A nanobody against a Chitinophagaceae general stress protein

The starting design was a 122-residue nanobody, modelled with all three CDRs and part of its framework resting against a general stress protein from Chitinophagaceae.

Target sequence: MNSWKRVEEIEDFYTLLENSATKPQIIFKDSTTCGISAHAKHRLKEGYGQLEGKVDFNYLDLLSFRPISNLIAKELKVTHQSPQIIVLKDKQVVYTSSHHAIDPAVIARHLS

Starting nanobody: EVQLVESGGGVVQPGGSLRLSCAASGFTDNNYYMYWYRQAAGIERELIASISPRGVTLYVDSVKGRFTISRDNSENTMYLQMNSLRAEDTGLYYCAAEYLYDAAIYYSELYWGQGTLVTVSS

Backbone model:
């Protein structure tokens, strides 16, 4: 959890996009009142060892920061889902998944 | 049946202040996001500030420290306090709202007001 940067300003999104040029970035859109999001978050935490050191984690509280979620969908051309992960490399989307499909092992395959 | 009515626009000198209001009606509860957009001549509308149903605020860099968004849920009214106004703040200011149906679903369409004109000139 210490490696998860919160995305709470518009500039936080542009910063993580720039950072994706040097290290892959995950954006996790979380609905804090949603059980599906809680389960997805739990799976990501359980699978952290497969991802640690290979990616930076970026956390978006979807209910508090909906305009940032909308910006992300627009700029990356990724249809909004909740929960959703988006994997970025070199400012490009290389993988997305949502709901029950969020799986750290699958994400890890897209980091190499 | 959702209606948003902006008020408070006008002509002001640089460095002056204005307070915009947006009165909302037709929502069944307070579970909606509210936004201020600004449109200068020849430019698309741009988000400048937002406030969540629980009062979490967000501002674009060009207005941070000068503009303050707030809401009064008992009156279904949102406000934008604009201080230290500059010529580049001139434009039509639109109130917008987005009802939260289910955050697990996709982007919702916005309800829009008709806009209130702010002119900053000497």
């Amino acid at each position: 959890m210490n490696s998860w940067k919160r995305v709470e300003e518009i500039e936080d999104f542009y910063t993580l996009l720039e950072n994706s040029a040097t290290k892959p970035q995950i954006i996790f859109k979380d609905s804090t009142t949603c059980g599906i999001s809680a389960h997805a978050k739990h799976r990501l935490k359980e699978g952290y060892g497969q991802l640690e050191g290979k990616v930076d984690f970026n956390y978006l509280d979807l209910l508090s920061f909906r305009p940032i979620s909308n910006l992300i969908a627009k700029e990356l051309k990724v249809t909004h889902q909740s929960p959703q992960i988006i994997v970025l490399k070199d400012k490009q989307v290389v993988y997305t998944s949502s709901h029950h499909a969020i799986d750290p092992a699958v994400i890890a395959r897209h980091l190499s | 049946e959702v209606q948003l009515v902006e008020s408070g626009g006008g002509v002001v000198q640089p460095g002056g202040s204005l307070r915009l209001s947006c009165a909302a009606s037709g929502f069944t509860d307070n579970n909606y996001y509210m936004y201020w957009y600004r449109q200068a001549a020849g430019i698309e509308r741009e988000l400048i500030a937002s406030i969540s149903p629980r009062g979490v605020t967000l501002y674009v860099d060009s207005v941070k420290g000068r503009f303050t968004i707030s809401r009064d849920n008992s009156e279904n009214t949102m406000y934008l306090q604009m201080n230290s106004l500059r010529a580049e703040d001139t434009g039509l200011y639109y109130c917008a709202a987005e009802y939260l149906y289910d955050a697990a679903i996709y982007y919702s369409e916005l309800y829009w007001g008709q806009g209130t004109l702010v002119t900053v000139s000497s």

All structures and binding effects described here came from computation rather than measurement. Residues are numbered sequentially along each chain, not by an antibody scheme.

In CDR3, Glu98 formed a salt bridge with target Arg66, Leu100 lay against target Leu63, and the Ile105 backbone hydrogen-bonded to target His80. Tyr33 of CDR1 touched target Leu63 and Arg66, while Val56 and Leu58 of CDR2 covered largely nonpolar surface. Framework Lys64 paired with target Glu9. Each variant was compared with its parent, the best design up to that point.

Val56Ile lengthened the CDR2 side chain resting on target Ser64 and Phe65. It was computed to be unfavorable. No reliable pose emerged, so the cause is uncertain, but the spot may lack room for another carbon.

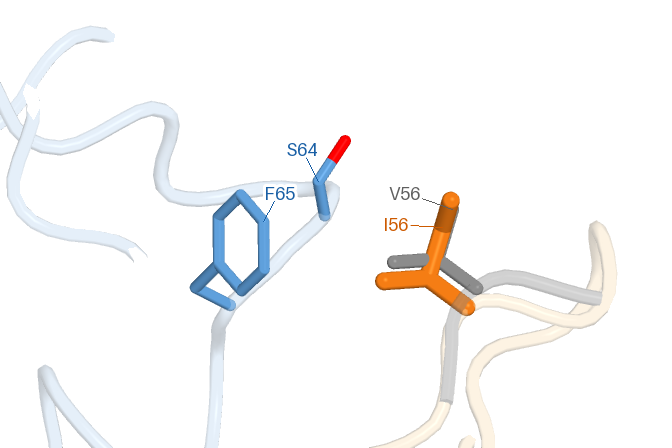
Val56Ile beside target Ser64 and Phe65, with the old side chain gray, the new one orange and target residues blue. Only one of the repeated predictions is pictured each time, with dashes for its possible hydrogen bonds; only those that persist from model to model count as bonds in the text.

Ala104Gly removed a methyl from a CDR3 residue that grazed target Ser82. By the score it was about level with the parent, which was retained. The glycine backbone hydrogen-bonded to target Arg66, and binder Tyr33 and Ala103 gained bonds to target Ser64 and Ser31, respectively. Added flexibility may have offset these gains.

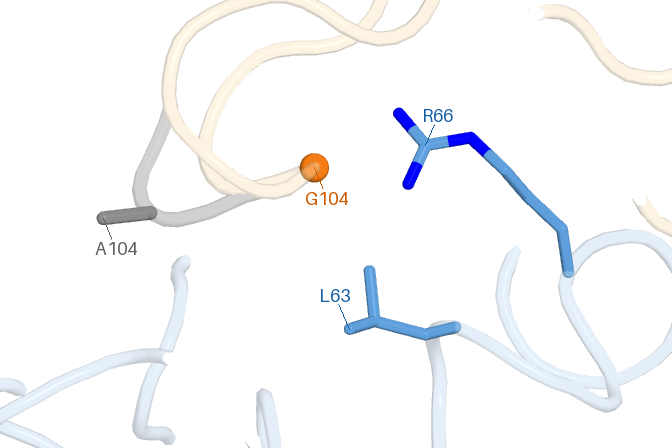
Ala104Gly near target Leu63 and Arg66, with the old binder laid onto the new pose.

Leu100Val shortened the CDR3 side chain lying against target Leu63. The calculation favored it, and it became the parent. Valine settled against target Arg66, while binder Leu58 gained contact with target Pro67 and binder Tyr106 with target His80. The more compact residue probably let the surrounding surfaces fit more closely.

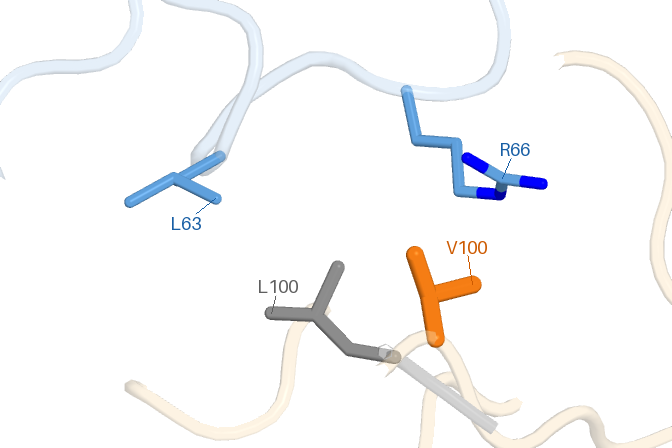
Leu100Val with target Leu63 and Arg66.

Glu98Tyr put an aromatic ring in place of the CDR3 carboxylate paired with target Arg66. The variant was far inferior by the score. It could not be placed with confidence, plausibly because tyrosine added bulk while removing the charge that complemented arginine.

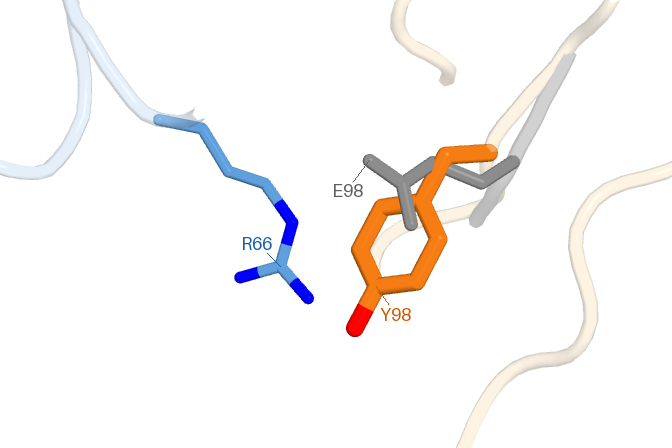
Glu98Tyr near target Arg66, with the variant laid onto the parent's pose.

Tyr107Trp enlarged a CDR3 ring that only brushed target Arg66. The calculation strongly disfavored it, and no dependable complex resulted. So light a contact does not explain the loss, though the tyrosine may help shape its own loop.

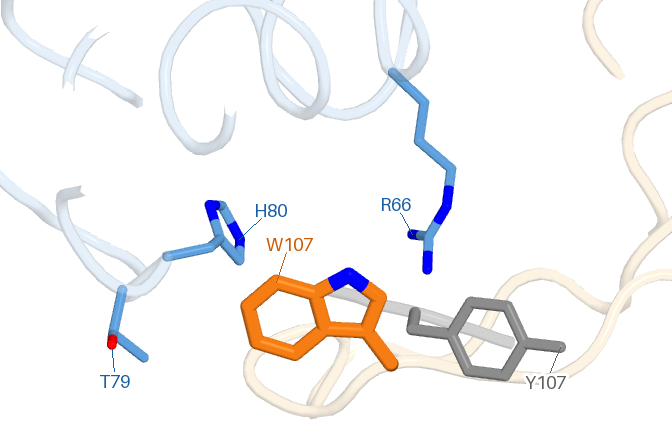
Tyr107Trp with target Arg66, Thr79 and His80.

Glu98Asp kept the charge facing target Arg66 but shortened the side chain by one methylene. This was computed to be highly unfavorable. The pose was left uncertain, suggesting that the salt bridge depends on glutamate's reach as well as its charge.

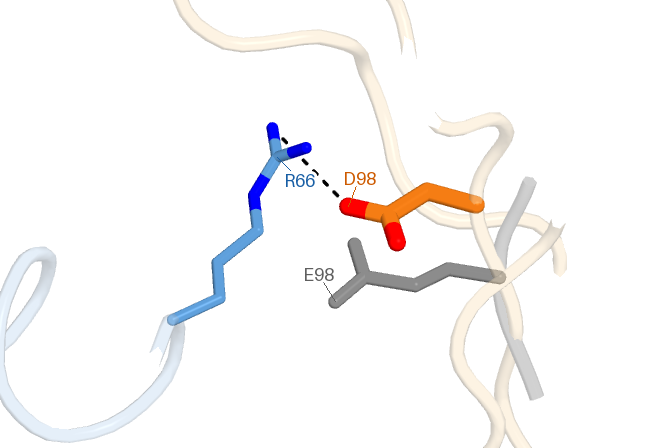
Glu98Asp beside target Arg66.

Glu98Asn replaced the same partner of target Arg66 with a short, neutral amide. By the score it was far inferior. There was no credible pose, as might be expected from giving up both reach and charge.

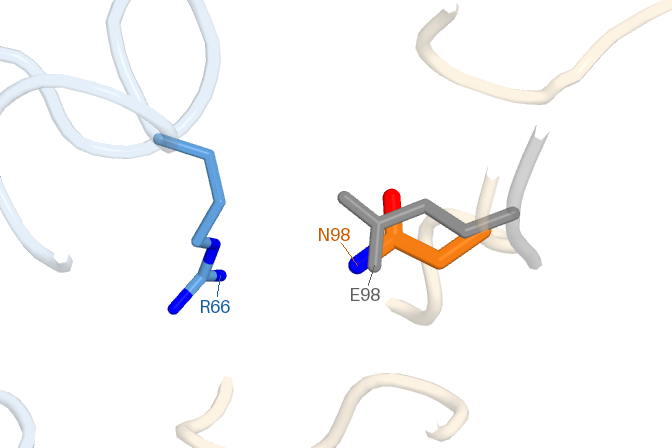
Glu98Asn beside target Arg66.

Ser52Val placed a branched, nonpolar group where a CDR2 serine skimmed target Leu63 and Ser64. It was heavily disfavored by the calculation. Without a trustworthy structure, either crowding or loss of the hydroxyl remains a possible cause.

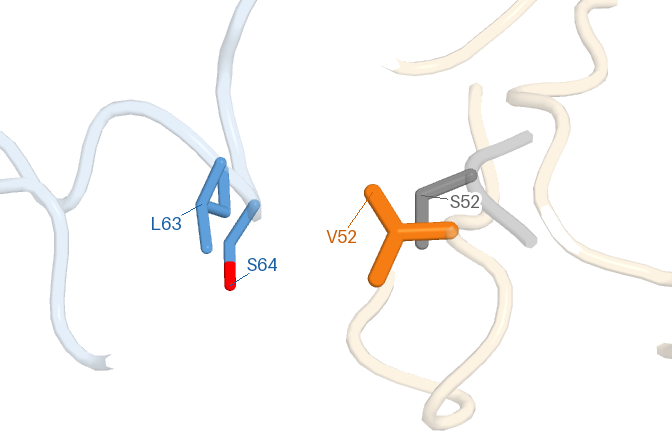
Ser52Val with target Leu63 and Ser64.

Tyr35Phe removed the hydroxyl from a CDR1 ring that, in this parent, lightly touched target Arg66 and Pro67. The mutation was computed to be very unfavorable, and it gave no settled pose. The hydroxyl seems to matter, although the parent's target contacts did not show why.

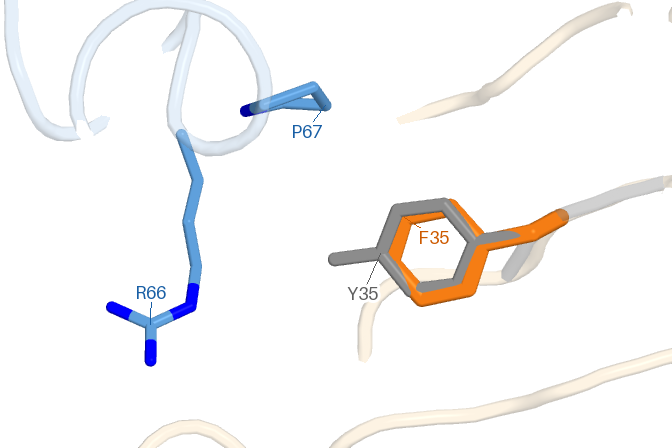
Tyr35Phe near target Arg66 and Pro67, with the variant laid onto the parent's pose.

Tyr106Glu introduced an acid where a CDR3 tyrosine lay against target Asn70 and His80 and hydrogen-bonded through its backbone to target Arg66. It was superior by the score and was carried forward with Leu100Val. Glutamate stayed against His80, and binder Ala104 gained a backbone-to-backbone hydrogen bond with target Ser82, though binder Leu58 left target Pro67. A flexible acid may suit this polar patch better than a ring does.

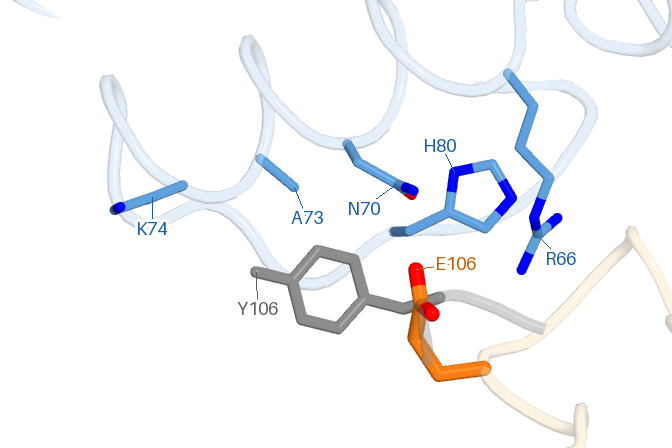
Tyr106Glu with target Arg66, Asn70, Ala73, Lys74 and His80.

Ala103Ser added a hydroxyl to a CDR3 residue whose backbone hydrogen-bonded to target His80. The calculation strongly disfavored the change, and the complex was poorly defined. Serine could in principle make the same backbone bond, so the loop's preferred shape may have shifted.

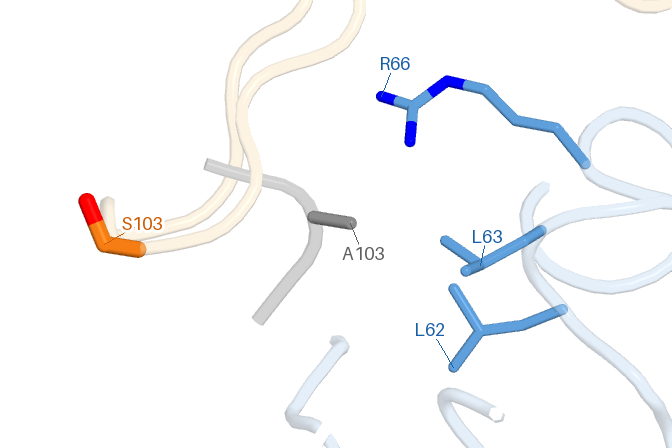
Ala103Ser near target Leu62, Leu63 and Arg66, with the variant laid onto the parent's pose.

Val56Leu offered a longer, differently branched side chain at the CDR2 contact with target Ser64 and Phe65. It was far inferior by the score and yielded no reliable placement. Together with the isoleucine result, this suggests a space sized for valine.

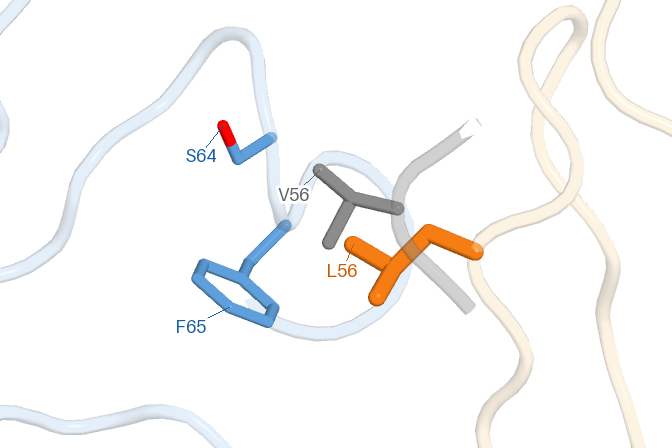
Val56Leu beside target Ser64 and Phe65.

Ile105Gly removed the side chain of a CDR3 residue now in only marginal contact with target His80. This was computed to be highly unfavorable. No convincing pose was found, perhaps because glycine left the loop too mobile.

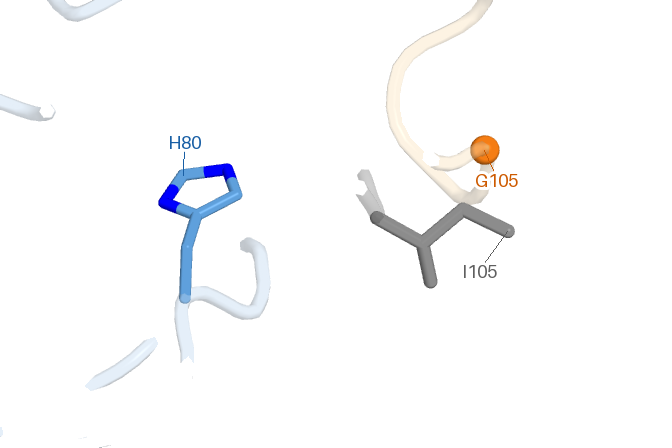
Ile105Gly near target His80, with the variant laid onto the parent's pose.

Val100Trp put a large indole where valine rested against target Arg66. The calculation disfavored it by a wide margin. The variant had no well-defined position on the target, and the ring probably crowded the space beside the arginine.

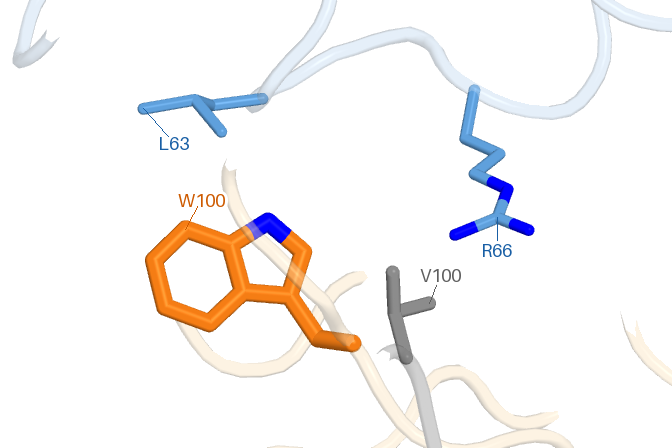
Val100Trp with target Leu63 and Arg66.

Val100Ala trimmed that same contact with target Arg66 to a methyl group. The result was far inferior by the score. Its pose was uncertain, and alanine was likely too small to support the arginine as valine had.

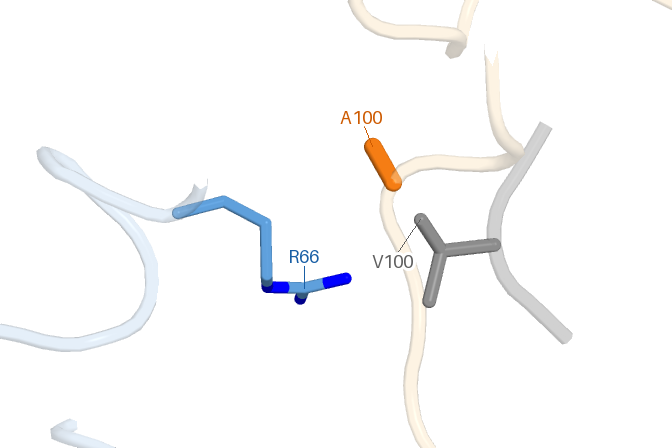
Val100Ala beside target Arg66.

Ile105Asn exchanged the hydrocarbon of the CDR3 residue grazing target His80 for an amide of similar size. It was strongly favored by the calculation and joined Leu100Val and Tyr106Glu in the parent. Asparagine hydrogen-bonded to target Ser31, nestled against target Leu62 and Leu63, and bonded through its backbone to target Arg66 and His80. Elsewhere, binder Glu98 and Ala104 gained hydrogen bonds to target Asn70 and Ser31, respectively, and binder Ser50 replaced binder Leu47 against target Pro67. Binder Ala103 lost its bond to His80, and Ala104 its backbone-to-backbone bond with target Ser82. The amide apparently supplied a polar anchor around which CDR3 could reseat.

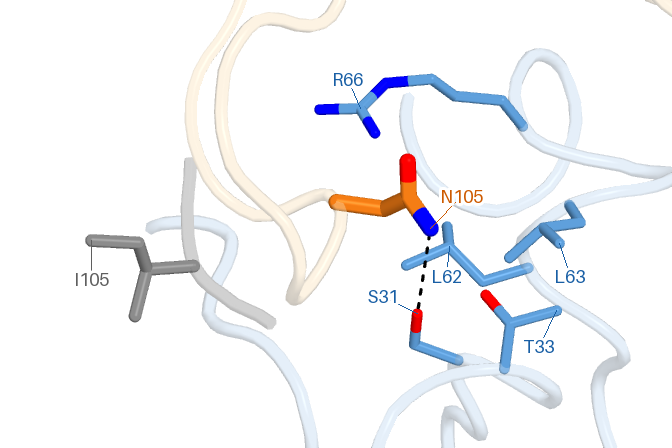
Ile105Asn among target Ser31, Thr33, Leu62, Leu63 and Arg66, with the old binder laid onto the new pose.

Val100Leu restored the starting residue where valine lay against target Arg66. The reversal was computed to be unfavorable. Leucine only brushed the arginine, and new hydrogen bonds from binder Tyr33 to the target Leu62 backbone and from binder Ser108 to Arg66 apparently did not compensate. Valine was thus preferred to leucine in two different backgrounds.

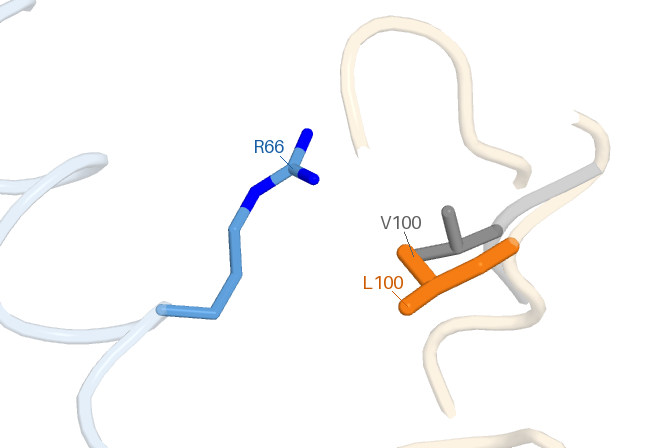
Val100Leu beside target Arg66.

Glu106Gln neutralized a CDR3 residue that by now lay against target Gln81, hydrogen-bonded to target His99 and the target Ser82 backbone, and bonded through its own backbone to target Arg66. It was far inferior by the score, and no dependable pose remained. Since glutamine has nearly the same shape, the carboxylate's charge or its paired acceptor oxygens probably mattered.

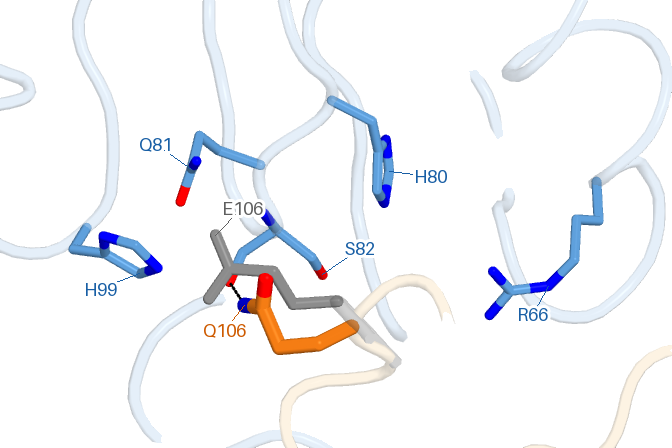
Glu106Gln with target Arg66, His80, Gln81, Ser82 and His99.

Leu110Trp enlarged a CDR3 residue with no consistent target contact. It was computed to be roughly neutral and was not kept. Tryptophan just reached target Asn70, probably too peripherally to matter.

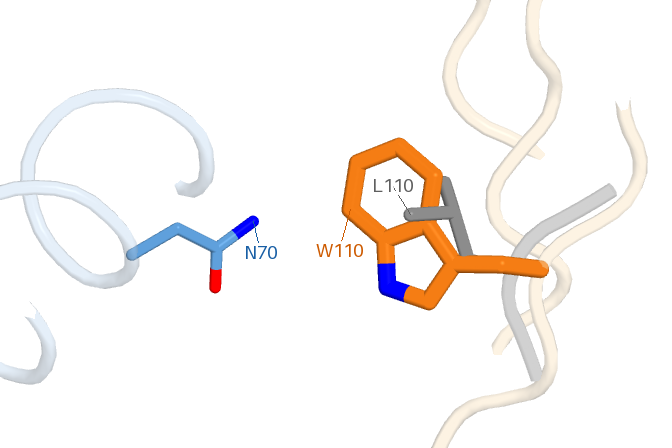
Leu110Trp near target Asn70.

The best design overall was Leu100Val/Ile105Asn/Tyr106Glu, which was far superior to the start by the score and had a confidently predicted interface.

Final nanobody: EVQLVESGGGVVQPGGSLRLSCAASGFTDNNYYMYWYRQAAGIERELIASISPRGVTLYVDSVKGRFTISRDNSENTMYLQMNSLRAEDTGLYYCAAEYVYDAANEYSELYWGQGTLVTVSS

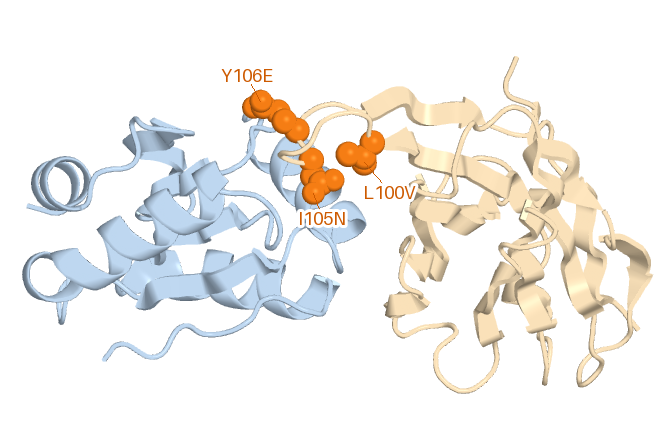
The whole final complex, with the target pale blue, the binder pale orange and the Leu100Val/Ile105Asn/Tyr106Glu side chains as orange spheres.

The predictions favor a binder built around the target's helical Arg66 and the loops nearby. Facing that arginine, they call for the charge and length of glutamate at binder position 98 and the compact branching of valine at 100. Farther along CDR3 they favor polar groups: asparagine at 105 to reach target Ser31, and glutamate at 106 to accept hydrogen bonds from target Ser82 and His99. Valine at binder position 56 best suited target Ser64 and Phe65. Binder Tyr33, Leu58 and Lys64 supplied further modelled contacts but were never varied, nor was binder Asp61, which stayed near the like charge of target Glu11.

The predictions argue against shortening the binder's Glu98, neutralizing either Glu98 or Glu106, enlarging Val56, making Val100 larger or smaller, or placing glycine at 105. They also favor keeping binder Tyr35, Ser52, Ala103 and Tyr107, where even modest substitutions were costly despite light or backbone-mediated contact with the target.